Scientist: The target is a redoxin domain-containing protein from a Thermoleophilia bacterium, or possibly one domain of it: MALTVGDKAPDFTLKSNAQEEVTLSQELTKGPVVLAFFPLAFSGVCTKQFTDMGRDVDAWSENGARVFGVSVDHAYSLDAFAKSVGAEGITFLSDFQPRGEVAKKYGVFLDGPGITTRAMFVIDQGGKITHAEAMDAPPDMPDVEAARAAACAL

The starting design is a 74-residue minibinder: SVRDLLSEEEFDLLYKYASTPLHGIAEALGMSVEEVADEIRDDIRLYFADYGLDDEDVDELIELAIDNPEYFDW

This is the structural model for those sequences.
């Protein structure tokens, strides 16, 4: 079951599209975090979502929040994706091996197809989830503006 | 063959898993699909190992996907 508002955000360390390790608890010392889980890079809906979010990355960070996109893609694919959609201000995290391990902790992994659903989590610096929306199916788009508003309210 | 190991639905899903990054990366970086395949073949093989496909099955699927792109529309 997907995590909800008030839950403690599970910690993790994942490789980014820049081939660097990112640890959630370390990032939270710098500011709030937005996690945008998505099924697979280069699919149509994912391309639209991150093209739009990449255009507005400064609006997400008004209160120091940092935005991460998370999928089961390998880091090479994620780096190409970031460049193709102009989302170089968003860091992409590879939940590739073990496949979907972080998505499973957040309750957004779809075991059948072996990918994540679309989900938005906003996490305050204390590690508490303050906004959570997880979609039932990959074509369904979360309310990205609600997540941005939640991030800006921190 | 890879089709003998998978249902029709499983094959379609896994085919798109291979095809999407191959063609997406090629377009994004201006590489040939063959060059991209050389870069990511081991990652694709690792991803499909969970489905009981050996390296030869995955290579067969990659070769099909190079010539016949299919993407997830989501």
């Amino acid at each position: 079951m997907a995590l909800t508002v008030g839950d403690k955000a599970p910690d993790f360390t994942l490789k980014s599209n820049a081939q660097e390790e990112v640890t959630l608890s370390q990032e939270l010392t710098k500011g709030p975090v937005v996690l945008a889980f998505f099924p697979l890079a280069f699919s149509g809906v994912c391309t639209k979502q991150f093209t739009d979010m990449g255009r507005d990355v400064d609006a997400w960070s008004e209160n120091g929040a940092r935005v991460f996109g998370v999928s089961v893609d390998h880091a090479y694919s994620l780096d190409a994706f970031a460049k193709s959609v102009g989302a170089e201000g968003i860091t992409f995290l590879s939940d590739f091996q073990p496949r979907g391990e972080v998505a499973k902790k957040y309750g957004v992994f779809l075991d059948g197809p072996g990918i994540t659903t679309r989900a938005m989590f906003v996490i305050d610096q204390g590690g508490k989830i303050t906004h959570a929306e997880a979609m039932d199916a990959p074509p369904d788009m979360p309310d990205v503006e609600a997540a941005r508003a939640a991030a800006c309210a921190l | 063959s890879v089709r003998d190991l998978l249902s029709e639905e499983e094959f379609d899903l896994l085919y798109k898993y291979a095809s999407t990054p191959l063609h997406g990366i090629a377009e994004a970086l201006g590489m040939s699909v063959e060059e991209v395949a050389d870069e990511i073949r081991d990652d694709i093989r690792l991803y499909f190992a969970d489905y009981g496909l050996d390296d030869e099955d995955v290579d067969e699927l990659i070769e099909l996907a190079i010539d016949n792109p299919e993407y997830f529309d989501w």

Where do they meet?

Colleague: The binder's first helix lies along target L40, F42, P113 and the helix bearing Y76, S77 and A80. Its second helix crosses target H74, Y76, F96 and R99, and its tail reaches target S43, P138 and P139. All structures here are computed, and every effect on binding is a judgment from a predicted interface, not a measurement.

Scientist: What happens in the first round, with G24F in the binder's first helix?

Colleague: Predicted affinity is much lower. The glycine only grazes target F42, and with phenylalanine there is no reliable pose. The helix may pass too close to the target to fit a ring there.

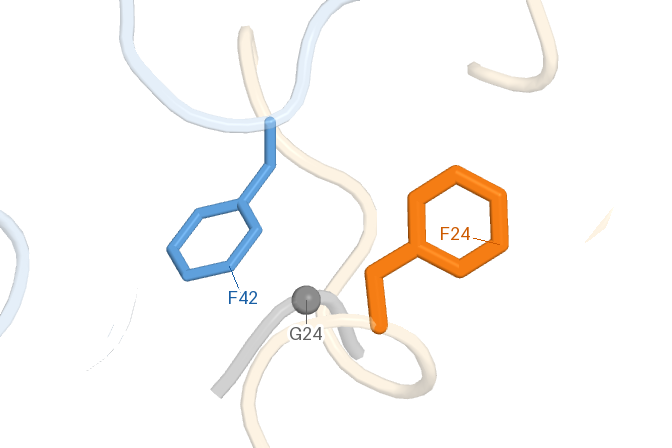
G24F near target F42, with the variant laid onto the earlier pose; close-ups show the old side chain in gray, the new in orange and target residues in blue. Each close-up shows one of several predicted models, with close polar atoms joined by dashes; the text counts only contacts that most of the models share.

Scientist: What about Y47Q in the second helix, with F72Y in the tail?

Colleague: Predicted affinity is about the same, so neither is kept. Binder Q47 still lies against target F96 and R99, but lacks the tyrosine's hydrogen bonds to target R99 and G114. Binder residue 72 leaves target L40 and merely brushes S43 and G44, while binder D50 loses its salt bridge to target R99. The contacts don't explain why these losses cost so little.

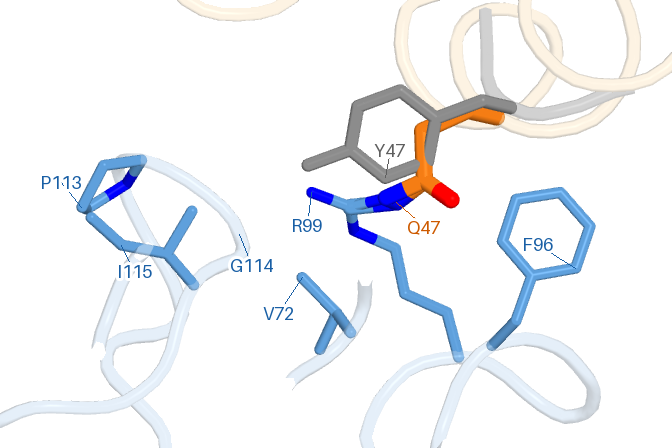
Y47Q with target F96, R99, P113 and G114.

Scientist: And Y17L with L46F, one in each of those helices?

Colleague: The pair gives much lower predicted affinity and no trustworthy pose. Binder Y17 rests on target L40, P113 and I115 and hydrogen-bonds to the P113 backbone, which leucine's side chain cannot do. Binder L46 sits against target F96 and Q97, where a ring might crowd. Either edit could be responsible.

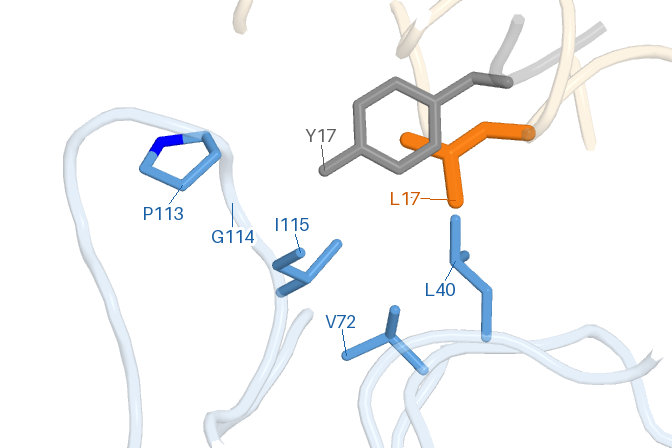
Y17L with target L40, P113 and I115.

Scientist: How does Y51L, further along the second helix, fare?

Colleague: It lowers predicted affinity, and the pose becomes uncertain. Binder Y51 only skims target R99 and the loop from G112 to G114. Its ring or hydroxyl may suit that exposed backbone, or help the binder hold its shape, but such light contact doesn't settle the reason.

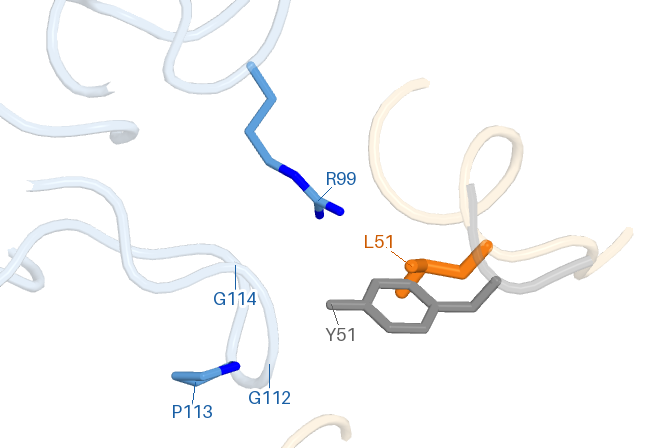
Y51L, laid onto the earlier pose, with target R99, G112, P113 and G114.

Scientist: What comes of A28M together with I40V?

Colleague: Much lower predicted affinity, with no dependable pose. Binder A28 nestles against target F42 and S84, and binder I40 against target H74 and Y76. Methionine may overfill the first spot, or valine underfill the second; this round can't separate them.

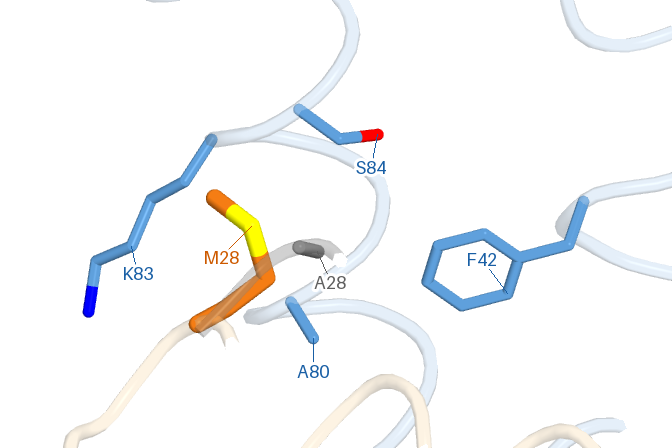
A28M with target F42, A80, K83 and S84.

Scientist: And Y71H, in the binder's tail?

Colleague: Predicted affinity is essentially unchanged, and the edit isn't kept. Neither ring makes lasting contact with the target, which probably explains the indifference.

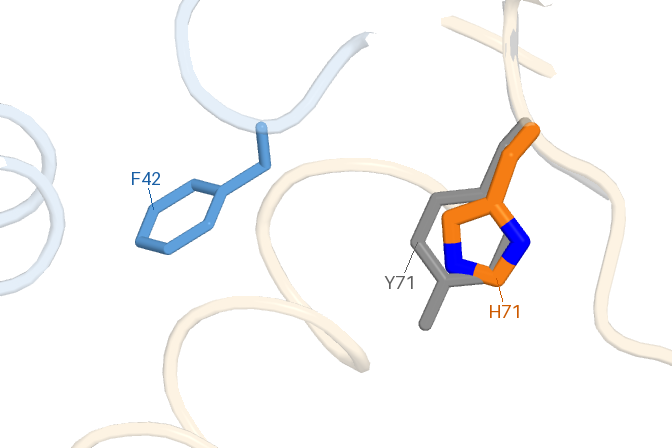
Y71H with target F42.

Scientist: What do L13K and I25V do in the first helix?

Colleague: Together they make predicted affinity much lower, and the binder has no convincing placement. Binder L13 leans on target P113, while binder I25 fits among target F42, Y76, S77 and A80. One edit puts a charge at a nonpolar contact and the other trims a well-surrounded side chain, so both are plausible causes.

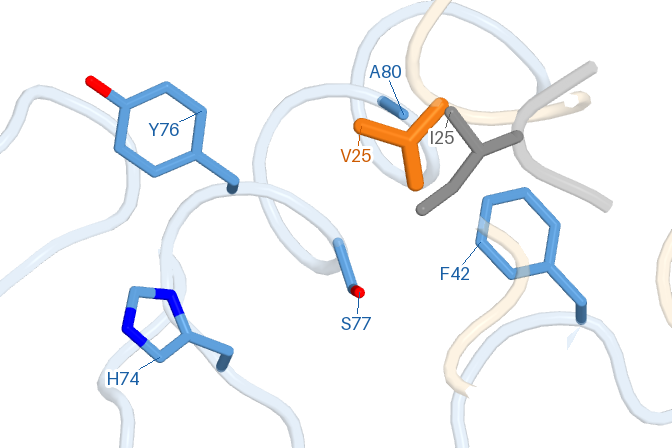
I25V with target F42, Y76, S77 and A80.

Scientist: How about M31L, in the loop after that helix, with E39Q in the second?

Colleague: Predicted affinity comes out lower, with the pose in doubt. Binder M31 just reaches target Y76, and binder E39 lies against the same ring. The edits add a branch and remove a charge beside that tyrosine, but the contacts don't show which matters.

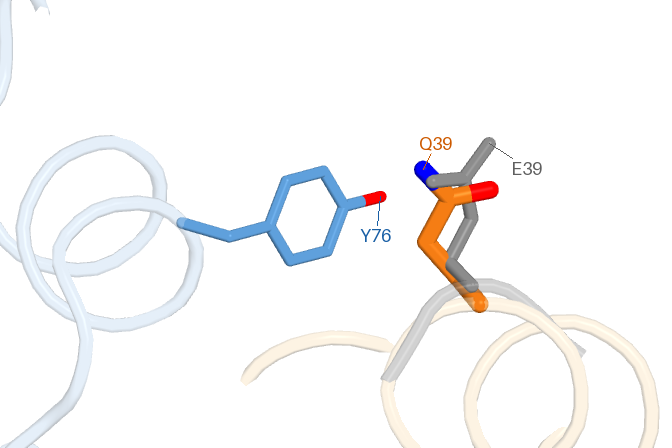
E39Q with target Y76.

Scientist: What does G24W give?

Colleague: Much lower predicted affinity and no reliable pose. Tryptophan, like phenylalanine, puts a large ring where binder G24 lightly meets target F42. Both results suggest a lack of room, though small side chains are untested.

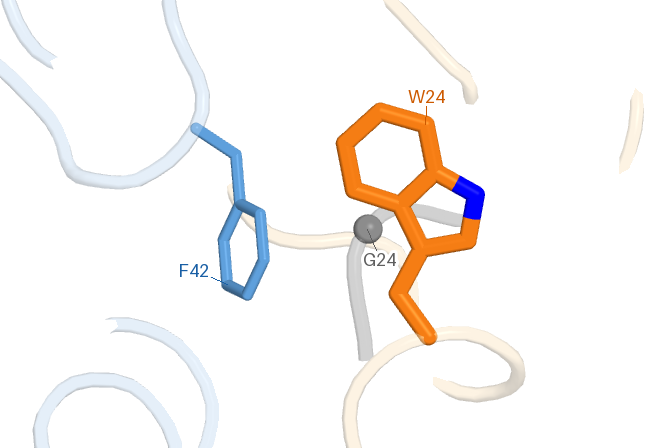
G24W with target F42.

Scientist: And G24F combined with Y47E?

Colleague: Here too predicted affinity is much lower, without a settled pose. Glutamate replaces the binder ring that lies on target F96 and R99. But G24F alone already does this much harm, so we learn little about Y47E. The starting design remains the best design so far.

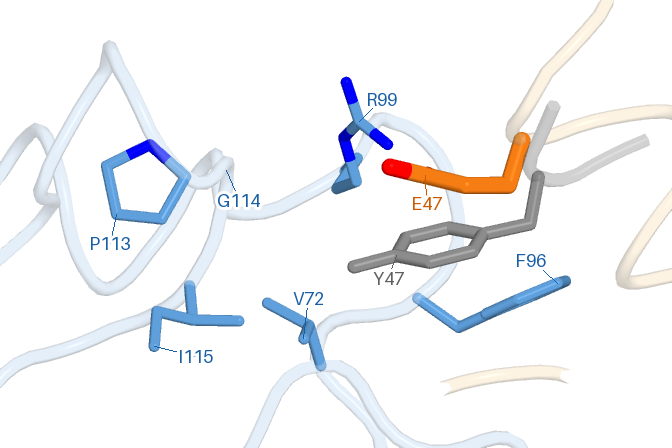
Y47E, laid onto the earlier pose, with target F96, R99, P113 and G114.

Scientist: What about L13F in the first helix?

Colleague: Predicted affinity is higher, and this becomes the best design so far. Binder F13 meets target P113 as leucine does, but an aromatic face often sits well on a proline ring, which may be the advantage. Elsewhere, binder W74 gains a backbone-to-backbone hydrogen bond with target V45.

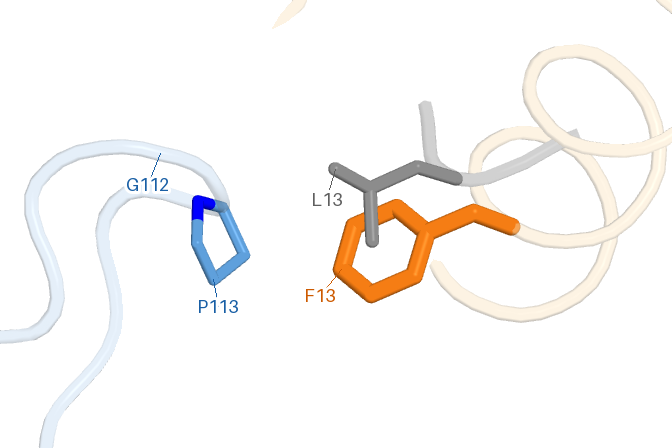
L13F with target G112 and P113.

Scientist: Building on that, what happens with P21Q in the first helix and E39R in the second?

Colleague: They yield higher predicted affinity, and both join the best design so far. Binder P21 hardly reaches target F42, whereas glutamine's amide hydrogen-bonds to target D73 and S77. Binder R39 takes over glutamate's contact with target Y76, and arginine can lie favorably against an aromatic ring. Binder F13, L29 and I40 also pick up packing on target L40, Y76 and H74 respectively, although binder F72 loses a backbone hydrogen bond to target G44. Neither edit can take sole credit.

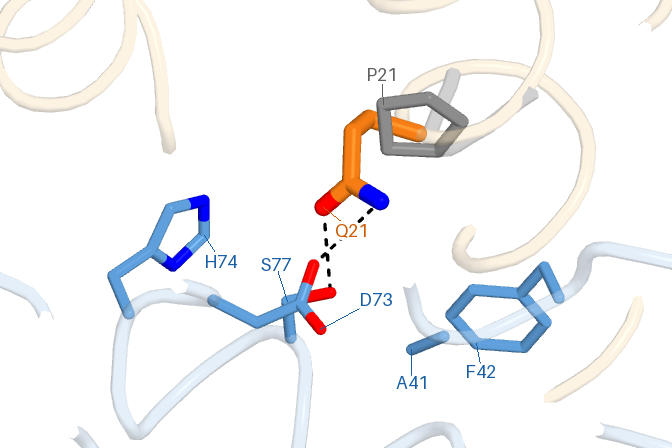
P21Q with target A41, F42, D73 and S77.

Scientist: What follows from R39M with F72L?

Colleague: Predicted affinity is much lower, so both are dropped. Binder M39 has no lasting target contact, and binder I25 and L29 lose target Y76 as well. Binder L72 trades target L40 for S43 and a backbone hydrogen bond with G44, while binder F13 loses target I115. Uncovering Y76 may be the larger cost, since round two moves off L40 with little effect, but the edits aren't isolated.

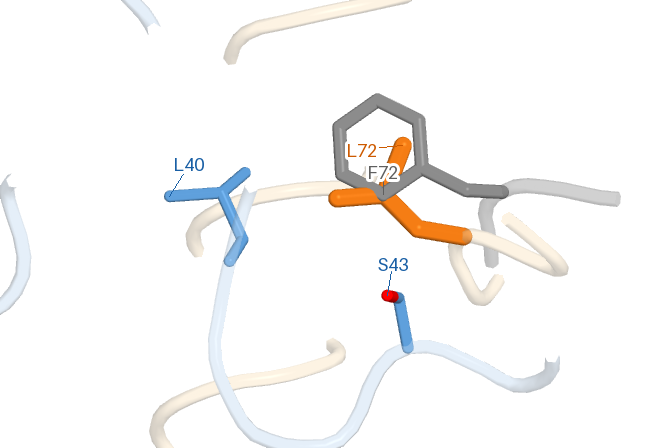
F72L with target L40 and S43.

Scientist: And D43P with L46I, both in the second helix?

Colleague: This pair has higher predicted affinity and is carried into the best design so far. The partners stay the same: binder residue 43 meets target H74, and binder residue 46 meets target F96. Binder F13 actually loses target L40, and binder Y47 loses target F96 and its backbone hydrogen bond to target R99. The contacts don't account for the gain. Proline might help by removing a charge or reshaping the helix, or isoleucine might fit more snugly.

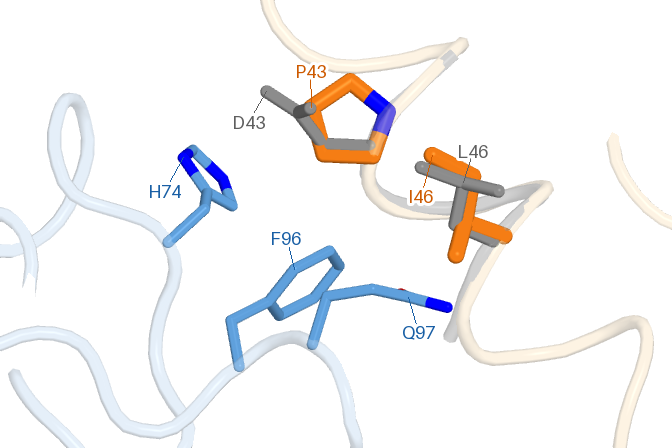
D43P and L46I with target H74, F96 and Q97.

Scientist: What if that proline changes, with P43L?

Colleague: Predicted affinity is lower, so proline stays. Binder L43 touches target F96 as well as H74, binder Y47 regains its bond to target R99, and binder W74 adds packing on target I115 and a backbone hydrogen bond to target R118. More contacts need not mean a better prediction. Since leucine is also uncharged, proline's compactness or effect on the backbone may be what counts.

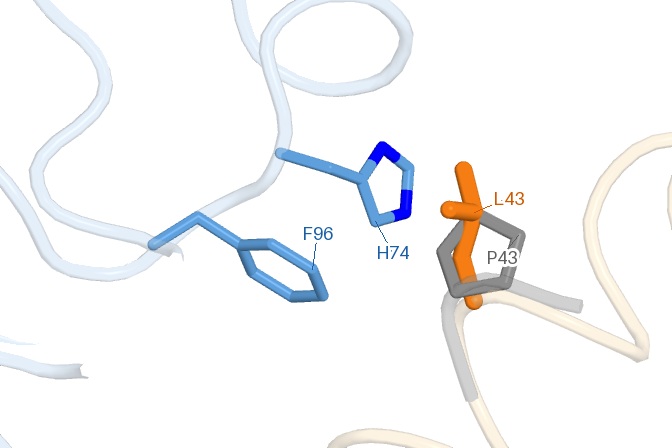
P43L with target H74 and F96.

Scientist: And E56D, in the binder's third helix?

Colleague: There is no real change in predicted affinity, and it isn't adopted. Neither acidic side chain steadily touches the target. Binder I40 loses its contact with target H74, at no evident cost.

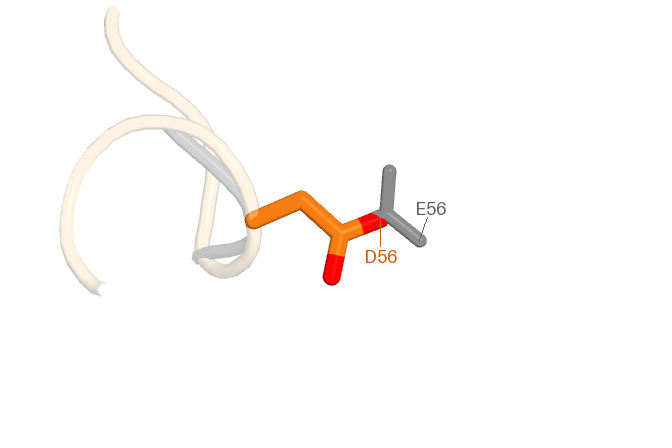
E56D, with no target residue near enough to draw.

Scientist: Which design is best overall?

Colleague: The one carrying L13F, P21Q, E39R, D43P and L46I. Its modelled interface is confident, and its predicted affinity is much higher than the starting design's.

Its sequence is: SVRDLLSEEEFDFLYKYASTQLHGIAEALGMSVEEVADRIRDPIRIYFADYGLDDEDVDELIELAIDNPEYFDW

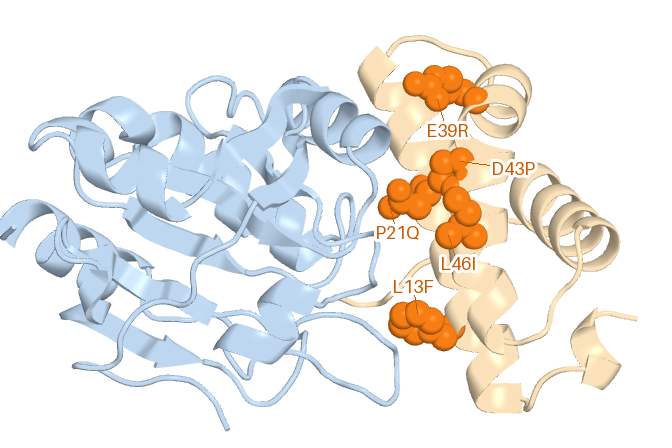
The whole final complex, with the target pale blue, the binder pale orange and side chains that differ from the start as orange spheres.

Scientist: So what does this target want from a binder?

Colleague: The predictions favor closely fitted nonpolar packing with a few polar links. In the first helix, that means aromatic F13 on target P113 and Y17 on target L40, with T20, I25, A28 and L29 covering the patch around target F42, Y76 and A80. Binder Q21 supplies an amide, bonded in the final model to target S77 and the A41 backbone.

In the second helix, they favor long, charged R39 and branched I40 against target Y76, compact P43 at target H74, and nonpolar I46 on target F96. Binder Y47 and Y51 hydrogen-bond to the target's P113 backbone, though glutamine at 47 is tolerated in one pairing. In the tail, F72 rests on target L40, and W74 packs on target P138 and P139 while its backbone bonds to target S43, G44 and V45.

They argue against large rings at binder position 24 and leucine at 43 or 51. Shrinking binder Y17, I25 or I40, enlarging A28, charging position 13 or replacing R39 with methionine also looks risky, though each of those warnings comes from paired edits.